The binder covers a helical face and a neighbouring loop on an Lrp/AsnC ligand binding domain-containing protein from Nitrososphaerota, a surface where nonpolar side chains lie among charged ones. All structures and outcomes here are computer predictions, and none is a laboratory measurement.

Target sequence: MNKAFVLLNVKSGYEDSIKDALKKIRGVTISHAIYGKYDFMITMESSTQDELKIDIFALRKMTGVTSTLSMIVIE

The binder is a nanobody, numbered sequentially along its chain, and starts as: QVQLVESGGGLVQAGGSLRLSCAASGSISDFFYVGWYRQAPGKQRELVAVILTTGDTLYADSVEGRSTISSDNAKNTVYLQLSSLKPEDTAVYYCNAYKGSSRYRGESYNYWGQGTQVTVSS

Predicted structure:
């Protein structure tokens, strides 16, 4: 199983739309709204590296996302 | 259910070009993304290109600069233009469309076509 952790920042007013959009991405297993330098912490899992890559790309391109930090698990 | 039908494959000389088409039975604007994968005999299926509903595109390194993915929402069709073809590009090319999933129900709306053969001769 291919895993990643992704931190997201979102534009003010997009928090609810991002929560809804995250429910639709197949690889997102856990999402938390957080307080601090980032707005959300996301755990991702995919059966292939290609699916993980696409899902991270899709997160980055969601309307309202201003920045991301991706951490690929190398287990 | 949505059906995907690929076309445009064939035999082509190295250095040549092909345009692959993926026609969907439903609106492609309803999909989160549509993409192309390929699989050569004895190899794992690999990503070639994907286009998101936003219009953003992602390409595999092996085809970057030699391929263009695009969509025509009016025709419910996604195209993959391949140019400067090499024998290493020989594979069955599959269209893939992802409409989304529901974690609550464990459902995934991930559709595949049956593939179109591309053969590049040297």
């Amino acid at each position: 199983m291919n895993k990643a952790f992704v931190l997201l920042n979102v534009k003010s007013g997009y928090e609810d739309s991002i929560k809804d959009a995250l429910k639709k991405i197949r690889g997102v297993t856990i999402s938390h709204a957080i307080y601090g330098k980032y707005d959300f912490m996301i755990t991702m899992e995919s059966s292939t590296q290609d699916e993980l890559k696409i899902d991270i790309f899709a997160l980055r391109k969601m309307t309202g996302v201003t920045s991301t930090l991706s951490m690929i698990v190398i287990e | 259910q949505v059906q995907l039908v690929e076309s445009g494959g064939g035999l082509v000389q190295a250095g040549g070009s092909l345009r692959l088409s993926c026609a969907a039975s439903g609106s492609i604007s309803d999909f989160f993304y549509v993409g192309w994968y390929r699989q050569a005999p004895g190899k794992q299926r690999e990503l070639v290109a994907v286009i998101l509903t936003t219009g953003d595109t992602l390409y595999a390194d092996s085809v970057e600069g030699r391929s263009t993915i695009s969509s025509d929402n009016a025709k419910n069709t996604v195209y993959l233009q391949l140019s400067s073809l090499k024998p290493e590009d020989t594979a069955v090319y599959y269209c893939n469309a992802y409409k989304g999933s529901s974690r609550y129900r464990g459902e995934s709306y991930n559709y595949w076509g049956q593939g179109t053969q591309v053969t590049v001769s040297s």

## Position 33

What happens with Y33T in the binder's CDR1?

Predicted affinity rises, and Y33T is carried forward. The tyrosine hydrogen-bonds to target R26 and rests against R26 and I54, whereas the smaller threonine only grazes them. These thinner contacts do not explain the gain.

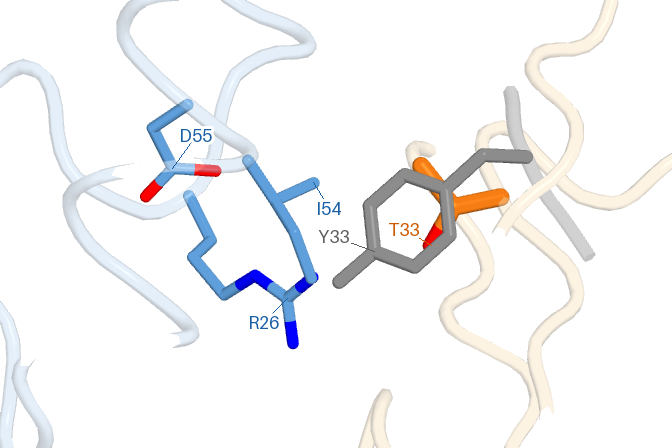
Y33T beside target R26, I54 and D55, with the old side chain gray, the new one orange and target residues blue. Only one of the repeated predictions is pictured each time, with dashes for its possible hydrogen bonds; a bond that most other predictions lack is treated as absent in the text.

## Positions 57 and 96

How does a variant with T57L in CDR2 and N96R in CDR3 fare?

It is predicted to bind far more weakly and is dropped. Binder T57 only brushes target F57, and N96 has no lasting contact. With both enlarged, no reliable binding pose emerges. Crowding is plausible, but neither mutation can be singled out.

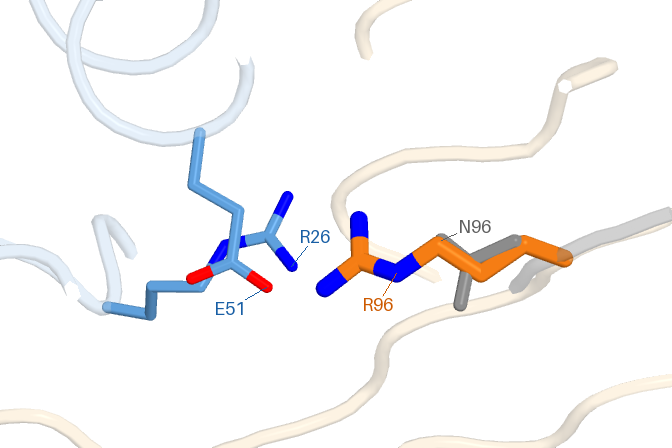
N96R near target R26 and E51, with the variant laid onto the earlier design's pose.

## Positions 98 and 100

What follows from pairing Y98G and G100V in CDR3?

Predicted affinity falls sharply, so neither is kept. Valine gains contact with target K24, but glycine gives up most of the ring's packing against R26. Binder F32 also leaves K24, and L52 leaves K61. Losing the ring may be costly, though valine could share the blame.

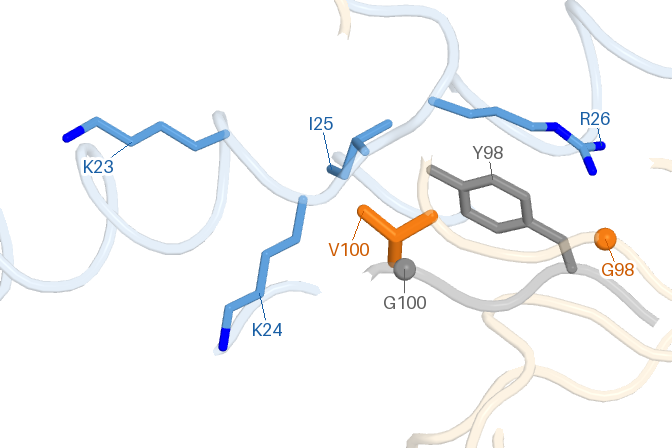
Y98G and G100V beside target K23, K24, I25 and R26.

## Position 100

What about G100D alone?

This variant is predicted to bind much more weakly and is set aside. Glycine hardly reaches target K24, while aspartate lies against it and hydrogen-bonds to the I25 backbone. Binder F32 loses its K24 contact. An acid might seem suited to this basic stretch, and the contacts give no clear reason for so large a loss.

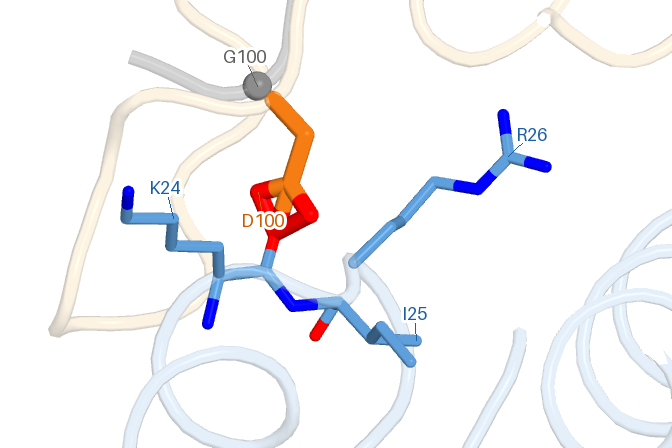
G100D beside target K24, I25 and R26.

## Position 58

How does the design respond to L58P in CDR2?

Predicted affinity drops steeply, and leucine stays. It lies across K53, I54 and F57 on the target helix, whereas the proline variant has no dependable pose. Proline probably removes nonpolar coverage and may distort the binder's backbone.

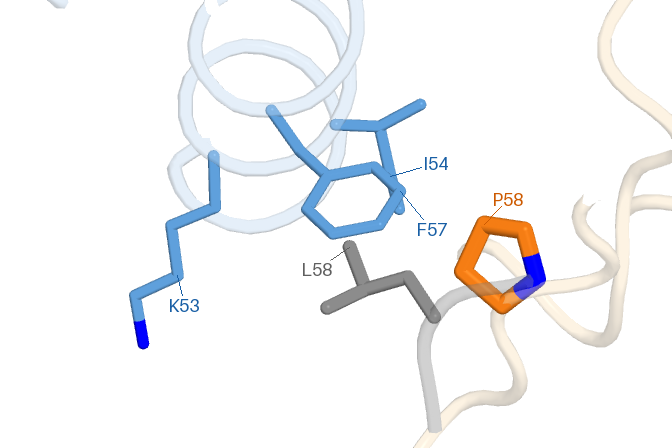
L58P beside target K53, I54 and F57.

## Position 110

What does N110G do in CDR3?

Predicted affinity falls, so the mutation is discarded. Asparagine skims target R26 and E51, and glycine makes no persistent contact. Those light touches may matter, or glycine may loosen the loop.

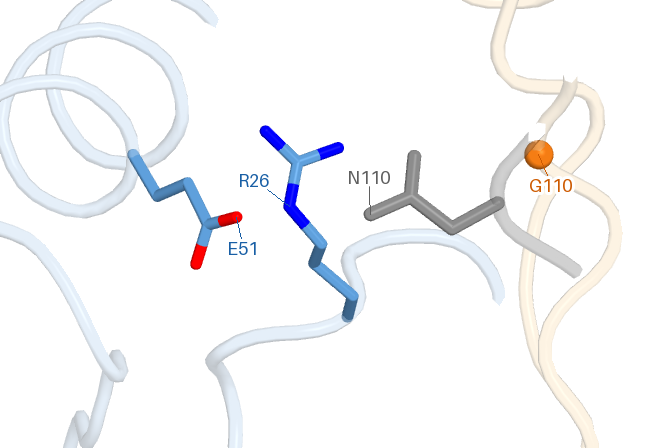
N110G near target R26 and E51.

## Position 58 again

What is the effect of L58I?

The variant is predicted to bind far more weakly and is not kept. Leucine's fit against target K53, I54 and F57 gives way to an uncertain pose. Isoleucine is just as nonpolar but branches closer to the backbone, which suggests that shape matters here.

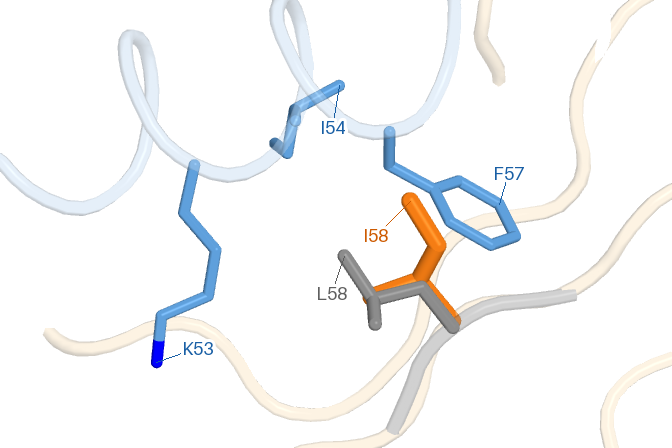
L58I by target K53, I54 and F57, with the variant laid onto the earlier design's pose.

## Positions 52 and 110

Where does combining L52Y in CDR2 with N110D lead?

Predicted affinity falls a long way, and both are dropped. Binder L52 sits against target F57, A58 and K61, and N110 grazes R26 and E51, but the variant cannot be placed reliably. Tyrosine might fit poorly, or aspartate might repel E51; their effects cannot be separated.

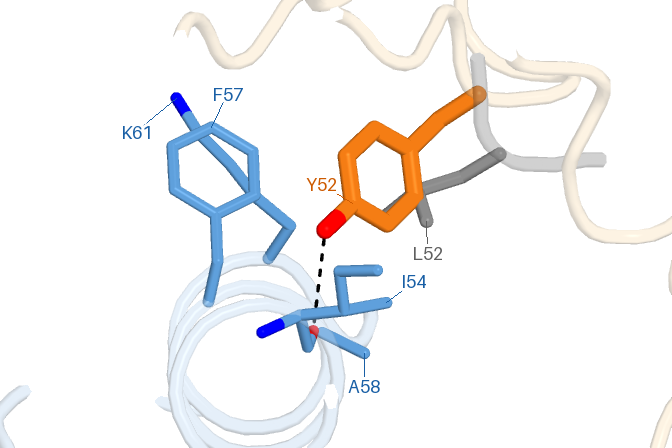
L52Y beside target I54, F57, A58 and K61.

## Position 98

How does Y98H compare with the best design so far?

Predicted affinity is about the same, and tyrosine is retained. Both rings lie against target R26, and binder S102 now touches that arginine too. A smaller flat ring apparently does the same job.

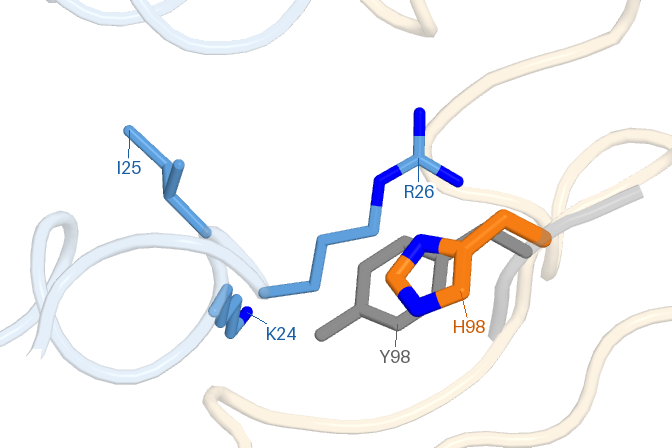
Y98H beside target K24, I25 and R26.

## Positions 100 and 103

What do G100K and R103E do together in CDR3?

The variant is predicted to bind more tightly and becomes the best design so far. Where glycine scarcely meets the target, lysine lies along K24, I25 and R26 and hydrogen-bonds to the K23 backbone. Binder R103 has no stable contact going in, and its glutamate replacement just brushes K23.

Binder S102 gains contact with K24, and Y104 with L22 and K23, although F32 loses K24. Lysine's long chain may help seat the loop, while glutamate may offset its charge near a basic surface. The credit belongs to the pair.

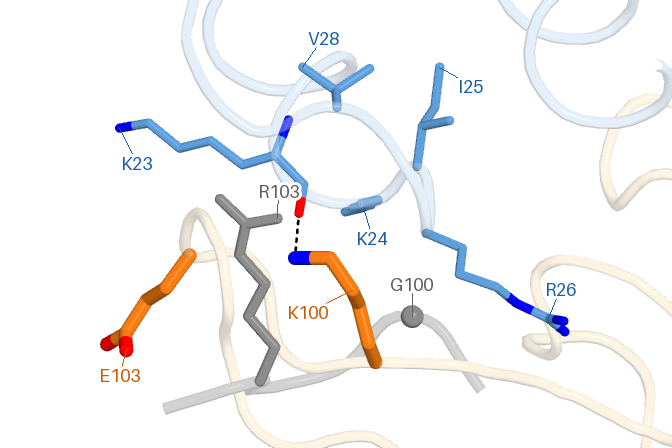
G100K and R103E beside target K23, K24, I25, R26 and V28.

## Positions 101 and 104

What comes of S101G with Y104S, both in CDR3?

Predicted affinity holds about level, and neither is adopted. Binder S101 only grazes target K23, but Y104 covers L22, K23, V28 and T29 and hydrogen-bonds to S31. Neither replacement keeps a regular contact, and binder L52, S102 and R105 lose K61, K24 and T29, respectively. The contacts do not explain why so much can go at so little cost.

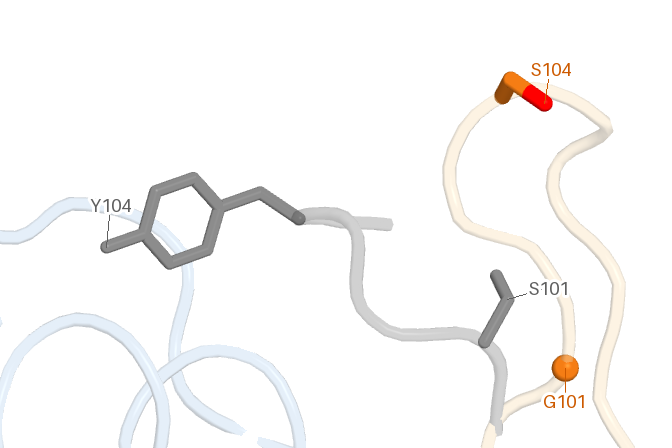
Y104S and S101G, with the old binder laid onto the new pose and no target residue close enough to be drawn.

## Position 52

What happens with L52W?

A large fall in predicted affinity rules it out. Tryptophan keeps leucine's contacts with target F57 and A58 but trades K61 for I54. Binder F32 loses A58, and D56 loses F57 and K61, suggesting that the bulky ring pushes its neighbours off the helix.

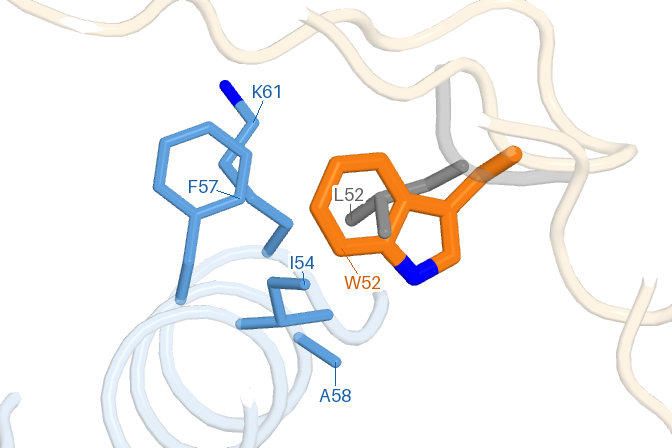
L52W beside target I54, F57, A58 and K61.

## Position 100 again

How does K100Y fare?

It is predicted to bind more weakly, so lysine stays. Tyrosine rests on target K23 and K24 but lacks lysine's backbone hydrogen bond and its contacts with I25 and R26. Binder S102 also loses K24, and Y104 loses L22 and K23. A long, flexible side chain seems to suit this site better than a stiff ring.

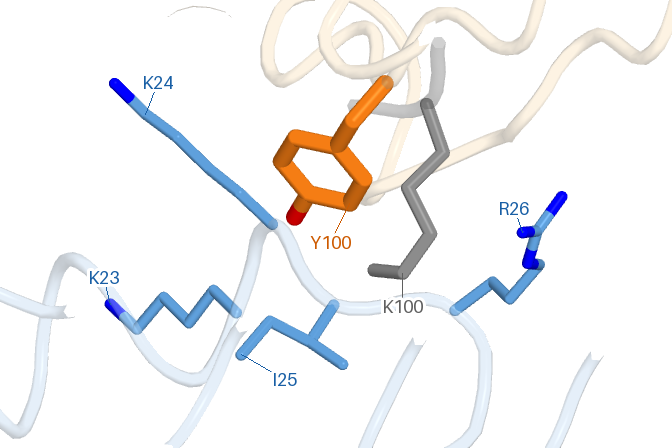
K100Y beside target K23, K24, I25 and R26.

## Position 52 again

What does L52S bring?

Predicted affinity falls heavily, and leucine remains. No trustworthy pose is found with serine, which is probably too small and polar to replace leucine against target F57, A58 and K61. Together with L52W, this points to a need for a medium-sized nonpolar side chain.

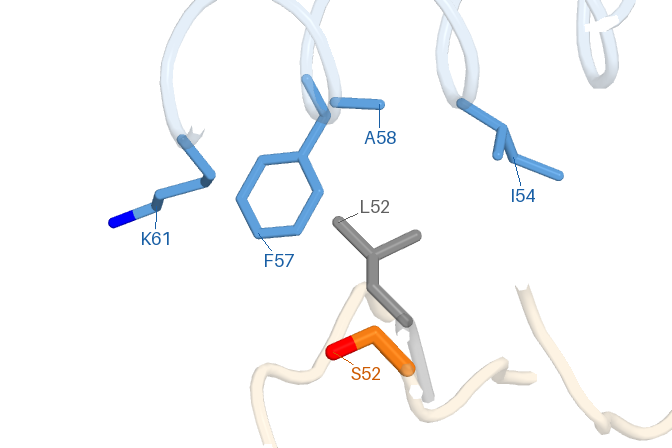
L52S by target I54, F57, A58 and K61, with the variant laid onto the earlier design's pose.

## Positions 58 and 96

What results from L58Y with N96H?

Predicted affinity is essentially unchanged, and the pair is not taken up. Tyrosine keeps leucine's contacts with target I54 and F57 but not K53, while histidine, like asparagine, makes no lasting contact. Binder F32 gains D55, L47 loses its backbone hydrogen bond to D50, and L52 loses K61. Unlike proline and isoleucine, tyrosine shares leucine's unbranched first side-chain carbon, which may explain its tolerance in this pairing.

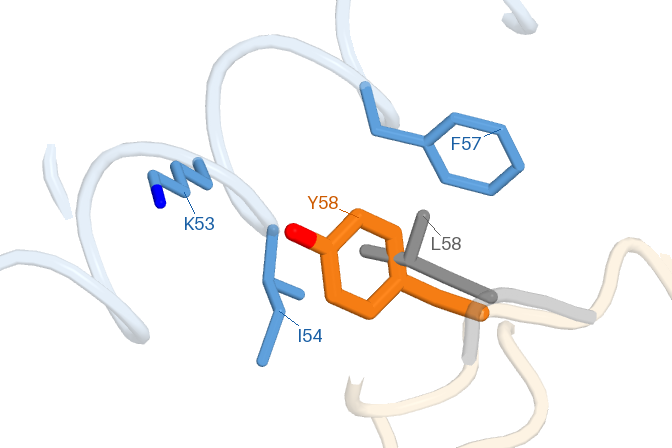
L58Y beside target K53, I54 and F57.

## Position 98 again

What is the effect of Y98F?

The variant is predicted to bind more tightly, and the mutation is kept. Phenylalanine lies against target R26 as tyrosine does, and binder Y104 gains contact with I30. Tyrosine's hydroxyl bonds to the target backbone in the starting design but no longer does so going into this variant, so removing it may spare the cost of burying an unpaired polar group.

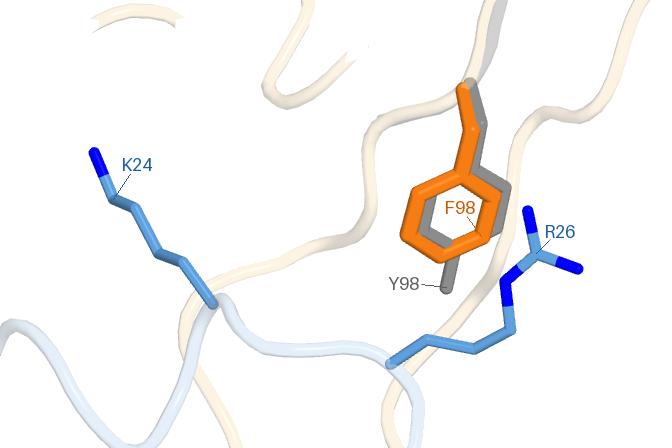
Y98F beside target K24 and R26.

## The resulting design

The best design overall carries Y33T, Y98F, G100K and R103E. Its modelled interface is confident, and its predicted affinity is far above that of the start.

Final sequence: QVQLVESGGGLVQAGGSLRLSCAASGSISDFFTVGWYRQAPGKQRELVAVILTTGDTLYADSVEGRSTISSDNAKNTVYLQLSSLKPEDTAVYYCNAFKKSSEYRGESYNYWGQGTQVTVSS

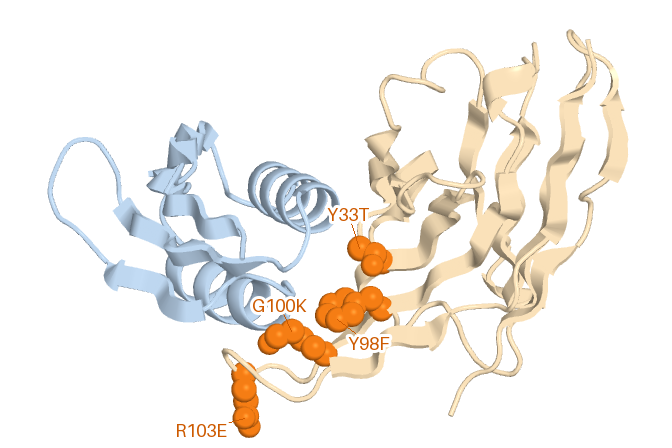
The whole final complex, with the target pale blue, the binder pale orange and side chains that differ from the start as orange spheres.

## What this target wants

On the target helix, the predictions favor leucine at binder positions 52 and 58, together covering K53, I54, F57, A58 and K61, with F32, L47, V50 and D56 packed around them. They disfavor tryptophan or serine at 52, and proline or isoleucine at 58, although tyrosine at 58 is tolerated alongside N96H.

Around the target's K23 to R26 stretch, they favor a flat ring at binder 98, phenylalanine most of all, and lysine at 100, here paired with E103. Threonine is preferred to tyrosine at 33. Aspartate or tyrosine at 100 and glycine at 110 are best avoided.

Binder Y104 and R105 extend the interface onto the target's strands, with R105 forming a salt bridge to E45, but Y104 appears replaceable, at least alongside S101G. Across this surface, the predictions favor a close fit of side-chain shape over simply adding contacts or opposite charges.